How does a small protein grip the side of a helical bundle, where greasy side chains lie right beside charged ones? It has to cover the hydrocarbon without stranding the charges. That was the problem posed by a site on a PA2169 family four-helix-bundle protein from Sphingomonadales, possibly one domain of a longer chain.

Our target was this: MSDENVAILNTLLSTTIDSVNGYENSAKELKSEKLREIFRQRADQRQQVVQKLREEVRRLGGDPSDSGSLLGKAHHVWEDLKGAITGHDEKAIINQVESAEDYIKGKYETALENSSGETRQVIETAYQSVREGHDQISQLKHGMETPS

We began with this 84-residue minibinder: SYKELYKIDKQYESIVKKYNPDLDKLKKLLEDYIDKIGETDDEDELSDFFDEKYDELFPDDDNEEFEKEVKDLAKSLFRMIYFN

Backbone model:
């Protein structure tokens, strides 16, 4: 019970740290100051989620993870190798971020299925914040796809 | 690219559930391998690097299936990075 919830929380924690890093790195590459500010605000919001997850891990007597996931590291290496070739197109950046948002949203949905007690309530609150960010990025993507 | 990450994530979770390994050692092995992918695309060099690091981190290994499944995961990471 406690060990299972700690493992679930640490998986989410690492994934959410990846999301913070992803937003911060993408903000640096965006040319639009409006988009950069939106991404910095999302990074800050995700950092707040990170802190809430860390608090819950500590409440359960676990050691909270302080680094991103292996998969986030792999994706970062992929981005570095491909970024010099694919360029700095803002549509491409938004598409990548929207895909990352689908991924993290799915991780939270799995965590809700497998968690229990007060920990599940913490994860549900975090999930609502993740959904809000996901929906904002989805709106940005669709706004860029249609001329208007 | 996130479809491939999701598949790799499930592969990792399966290995952890099936073998219950030392997670710090597994993470170290895969992190070092990912760093090596960033330095070279030579599959023979990467395979030799994996074998050396695996033996360093799991020196009392009596589970050939675990080593094979972790190496398959490492190869999946390489393919994701260089062929996606």
């Amino acid at each position: 019970m406690s060990d299972e919830n700690v493992a679930i929380l640490n998986t989410l924690l690492s994934t959410t740290i990846d999301s913070v890093n992803g937003y911060e790195n993408s903000a640096k590459e965006l040319k639009s100051e409006k988009l950069r500010e939106i991404f910095r605000q999302r990074a800050d919001q995700r950092q707040q989620v990170v802190q809430k997850l860390r608090e819950e891990v500590r409440r359960l007597g676990g050691d909270p993870s302080d680094s991103g996931s292996l998969l986030g590291k792999a994706h970062h290496v992929w981005e570095d190798l491909k970024g010099a070739i694919t360029g700095h197109d803002e549509k491409a950046i938004i598409n990548q971020v929207e895909s990352a948002e689908d991924y993290i949203k799915g991780k939270y949905e799995t965590a809700l299925e497998n968690s229990s007690g007060e920990t599940r309530q913490v994860i549900e609150t975090a999930y609502q914040s993740v959904r809000e960010g996901h929906d904002q990025i989805s709106q940005l993507k669709h706004g860029m796809e249609t001329p208007s | 690219s996130y479809k491939e990450l999701y598949k790799i994530d499930k592969q990792y979770e399966s290995i952890v559930k099936k073998y219950n390994p030392d997670l710090d050692k597994l993470k170290k092995l895969l992190e070092d391998y990912i760093d090596k992918i960033g330095e070279t695309d030579d599959e023979d060099e990467l395979s030799d690097f994996f074998d050396e690091k695996y033996d360093e981190l799991f020196p009392d290994d009596d589970n050939e299936e675990f080593e094979k499944e972790v190496k398959d995961l490492a190869k999946s990471l390489f393919r994701m990075i260089y062929f996606n």

Every structure and outcome you will hear about was computed, and none was measured. Each candidate was made from the best design so far, the reference, and compared with it. Residues are the binder's unless I assign them to the target.

In the presence of Asp35Leu, predicted binding to the target appeared diminished. Asp35, on helix 2, had formed a salt bridge with the target's Lys73. Leucine cannot do that, which may be why this candidate could not be placed reliably.

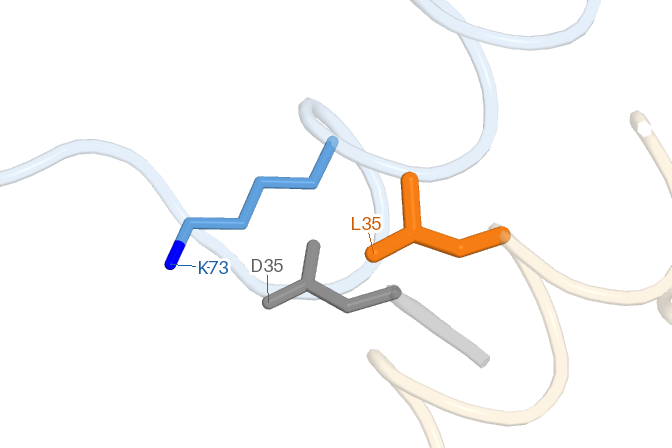
Asp35Leu near the target's Lys73, with the old side chain gray, the new one orange and target residues blue. Here and below, any dashes link polar atoms that lie close in one sampled model; a bond that most other predictions lack is treated as absent in the text.

As for Leu5Arg + Asp9Phe, the binder ended up binding worse in the model, its position uncertain. Both original residues, on helix 1, had leaned on the target's Leu71, and Asp9 had also paired with the target's Lys107. Adding a charge beside hydrocarbon or removing a salt bridge could each have been responsible.

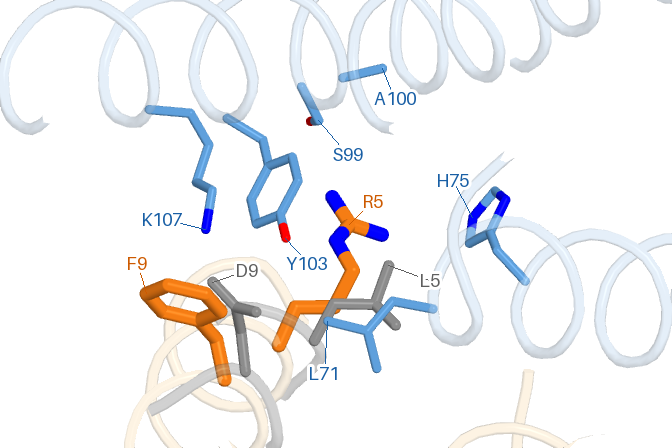
Leu5Arg + Asp9Phe laid onto the reference pose, with target residues including Leu71, Tyr103 and Lys107.

The Tyr12Phe change seemed to hurt predicted binding and left the docking in doubt. Tyr12, on helix 1, had rested against the target's Leu70. Phenylalanine keeps the ring and loses only the hydroxyl, so that contact did not explain the result.

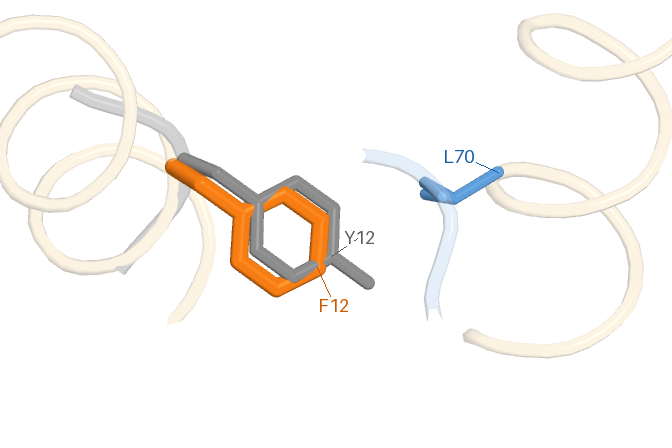
Tyr12Phe laid onto the reference pose, beside the target's Leu70.

With Asp9Gln, computed binding appeared diminished, and no dependable complex emerged. Glutamine is polar but neutral, so I would infer that the target's Lys107 missed its negative partner.

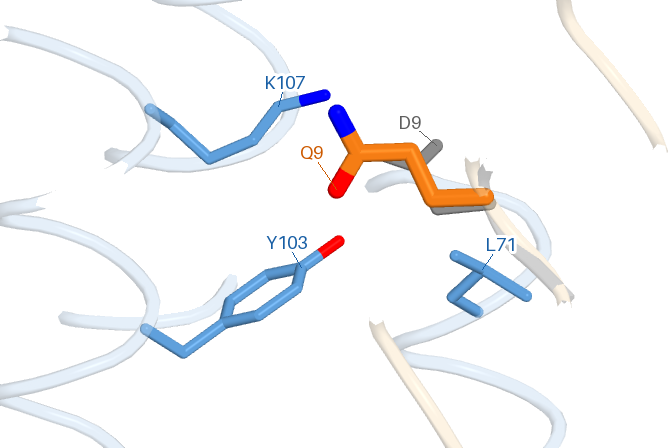
Asp9Gln laid onto the reference pose, near the target's Leu71, Tyr103 and Lys107.

As for Ser1Tyr + Ile81Phe, the binder was predicted to bind worse, without a clear way to sit. Ser1, at the chain's tip, had made no lasting contact, while Ile81, on helix 4, had nestled against the target's Ala74, Val77 and Trp78. A ring might have crowded that spot, but neither change was tried alone.

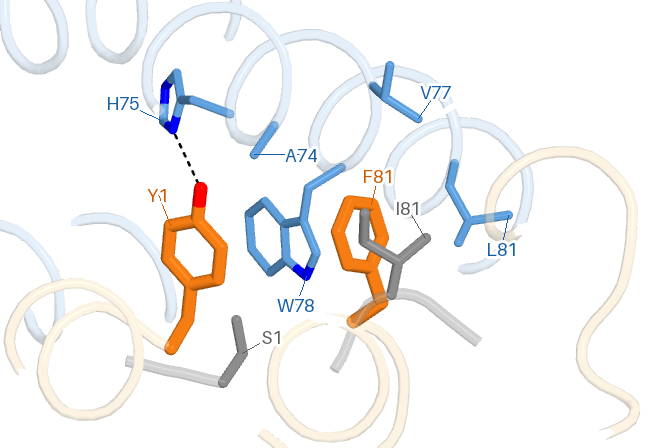
Ser1Tyr + Ile81Phe, with target residues including Ala74, Val77 and Trp78.

The Glu31Leu change seemed to hurt in the prediction, leaving the pose unresolved. Glu31, on helix 2, had lain against the target's Leu70 and Lys73. Glutamate offers a carbon stem to a leucine and a negative tip near a lysine, and perhaps both were useful.

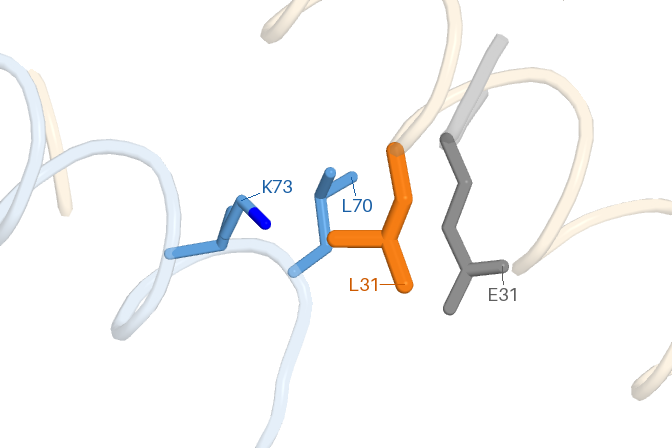
Glu31Leu beside the target's Leu70 and Lys73.

In the presence of Asn84Gln, modelled binding appeared essentially unaffected. This terminal residue had grazed the target's Trp78 and Lys82, and the longer amide grazed only the tryptophan, so little seemed at stake. The starting design remained the reference.

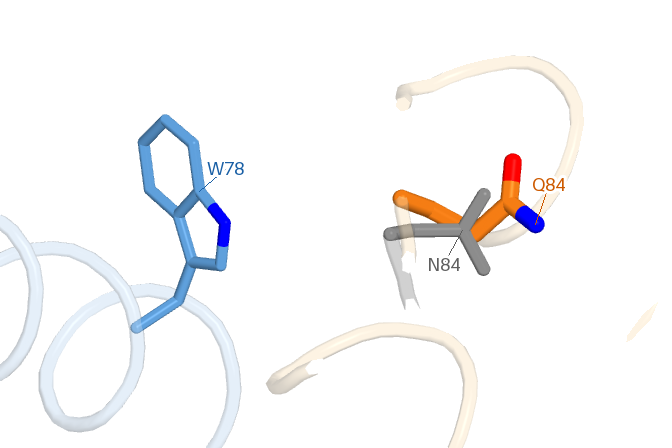
Asn84Gln near the target's Trp78.

As for Glu13Arg, the binder ended up with weaker predicted binding and no trustworthy placement. Glu13, on helix 1, had only brushed the target's Lys107, but charges act at a distance, and arginine may have repelled that lysine.

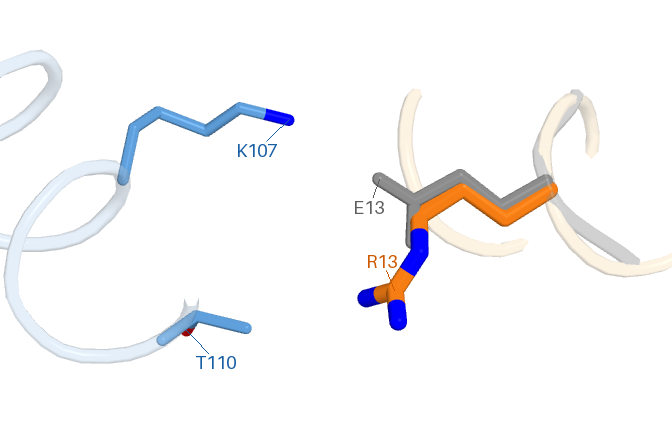
Glu13Arg laid onto the reference pose, near the target's Lys107 and Thr110.

The Ile34Lys change seemed to hurt computed binding, and the arrangement became uncertain. From helix 2, Ile34 had covered the target's Lys73, Ala74 and Val77. Lysine would bring a positive charge into a mostly nonpolar spot beside another positive charge, plausibly a double cost.

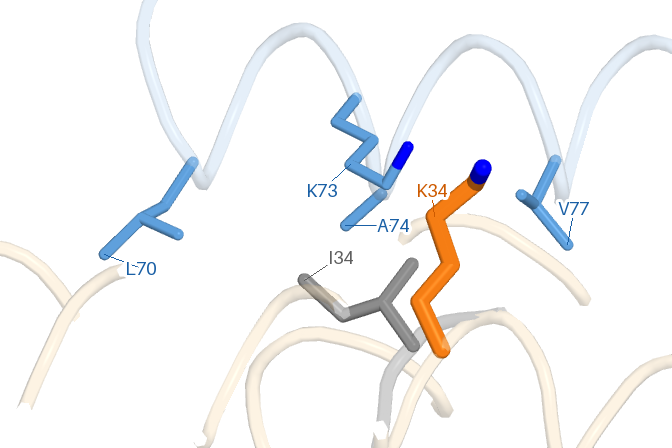
Ile34Lys laid onto the reference pose, with the target's Leu70, Lys73, Ala74 and Val77.

With Tyr2Phe + Tyr12Arg, predicted binding appeared diminished, and no convincing pose was found. These helix 1 tyrosines had met the target's Tyr103 and Leu70, respectively. Both replacements of Tyr12 had now fared poorly, though here Phe2 could have shared the blame.

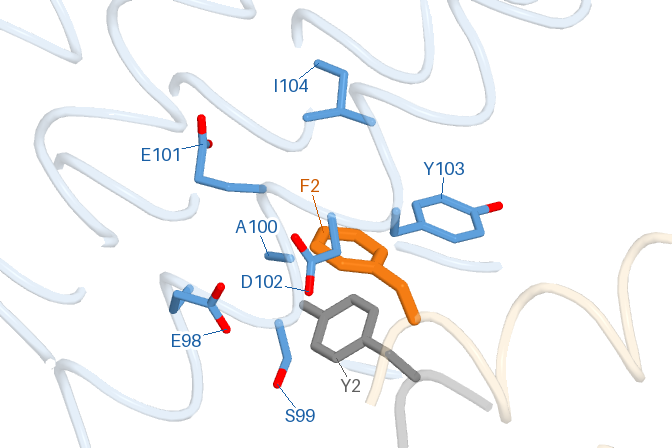
Tyr2Phe laid onto the reference pose, with target residues Glu98 through Ile104.

As for Leu77Phe, the binder ended up binding better in the model. Leu77, on helix 4, had scarcely reached the target's Leu71 and Ala74. Phenylalanine pressed against both and against the target's Leu70, apparently filling space that leucine had left open. This became the reference.

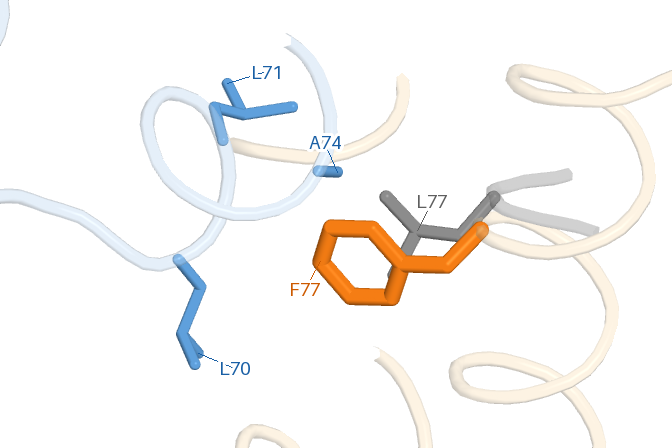
Leu77Phe with the target's Leu70, Leu71 and Ala74.

The Phe77Gln change seemed to hurt predicted binding badly. Glutamine held no persistent contact with the target, and the binder took a different pose. The order of phenylalanine, then leucine, then glutamine suggested that this patch rewarded nonpolar bulk. Phe77 stayed.

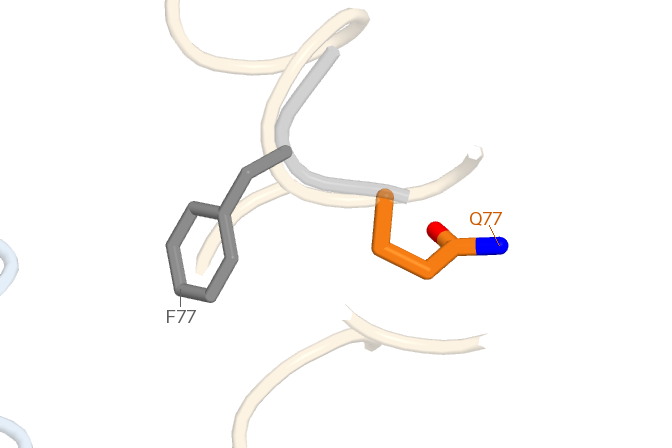
Phe77Gln, with the old binder laid onto the new pose and no target residue close enough to draw.

In the presence of Asp9Asn, computed binding appeared greatly diminished, with no reliable docking. In this reference, Asp9 had hydrogen-bonded to the target's Tyr103 and formed a salt bridge with its Lys107. Asparagine has nearly the same shape but no charge. Every replacement here had been neutral and had done worse, which pointed to the carboxylate.

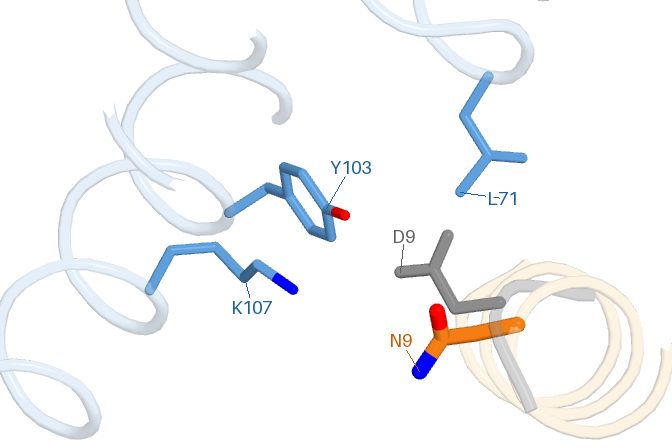
Asp9Asn laid onto the reference pose, near the target's Leu71, Tyr103 and Lys107.

As for Leu5Met, the binder was predicted to bind better. Leu5 had by now been touching the target's Leu71 and Tyr103, and methionine kept both while adding the target's His75. Its flexible, unbranched chain probably gave extra reach without the charge that arginine had brought. We carried it forward.

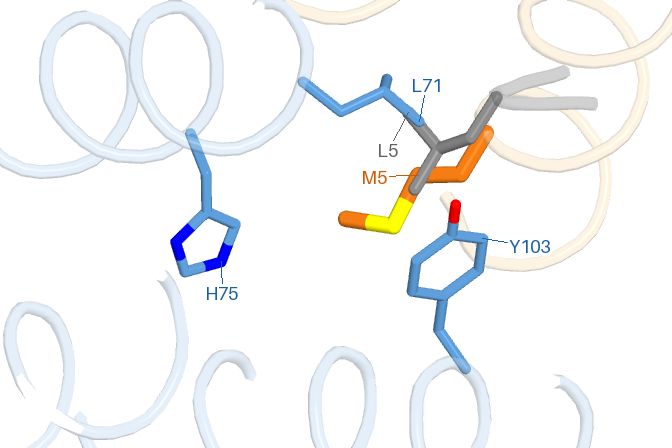
Leu5Met with the target's Leu71, His75 and Tyr103.

The Lys10Asp + Tyr82Arg changes seemed to help modelled binding. Position 10, on helix 1, had no regular contact before or after. On helix 4, Arg82 lay against the target's Leu81, as tyrosine had, and Asn84 gained a backbone hydrogen bond to the target's Lys82. That bond may have contributed, but neither change could claim the credit alone. Both entered the reference.

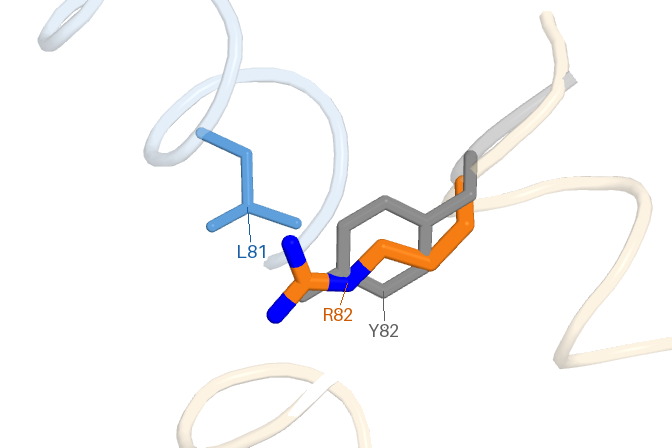
Tyr82Arg beside the target's Leu81.

With Tyr6His + Arg82Gln, predicted binding appeared diminished. Tyr6, on helix 1, had hydrogen-bonded to the backbone of the target's Tyr103 and lain against that residue and the target's Lys107, whereas histidine only skimmed them. Gln82 likewise made just glancing contact with the target's Leu81. Lys27 picked up the target's Leu70, but that apparently did not make up for two shorter side chains, whose separate costs remained unknown.

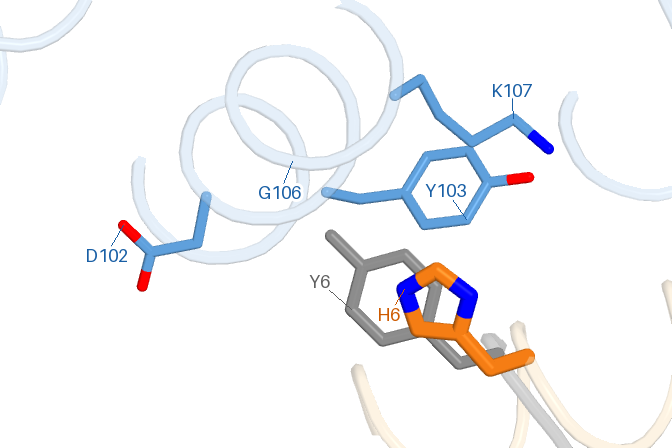
Tyr6His with the target's Asp102, Tyr103, Gly106 and Lys107.

So the best design carried Leu5Met + Lys10Asp + Leu77Phe + Tyr82Arg. It was predicted to bind far better than the start, with a confidently modelled interface.

Here is its sequence: SYKEMYKIDDQYESIVKKYNPDLDKLKKLLEDYIDKIGETDDEDELSDFFDEKYDELFPDDDNEEFEKEVKDLAKSFFRMIRFN

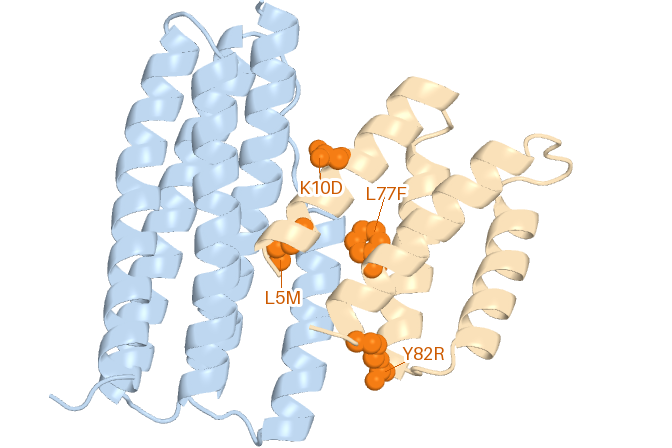
The whole final complex, target pale blue and binder pale orange, with side chains that differ from the start as orange spheres.

What, then, did this target want? The predictions favored nonpolar cover over its Leu70, Leu71, Ala74 and Val77, with a large ring at binder position 77, a flexible methionine at 5 and isoleucine at 34. Ile8, Leu30, Met80 and Ile81 completed that surface, though none was tested alone. Around it, they favored acids toward the target's lysines: Asp9, and probably Glu13, for its Lys107, and Glu31 and Asp35 for its Lys73.

They also favored keeping Tyr12 and, on evidence from paired changes only, Tyr2, Tyr6 and a long side chain at 82. What they disfavored was a polar or charged group at 34 or 77, and the loss of those acids, even to a neutral side chain of nearly the same shape.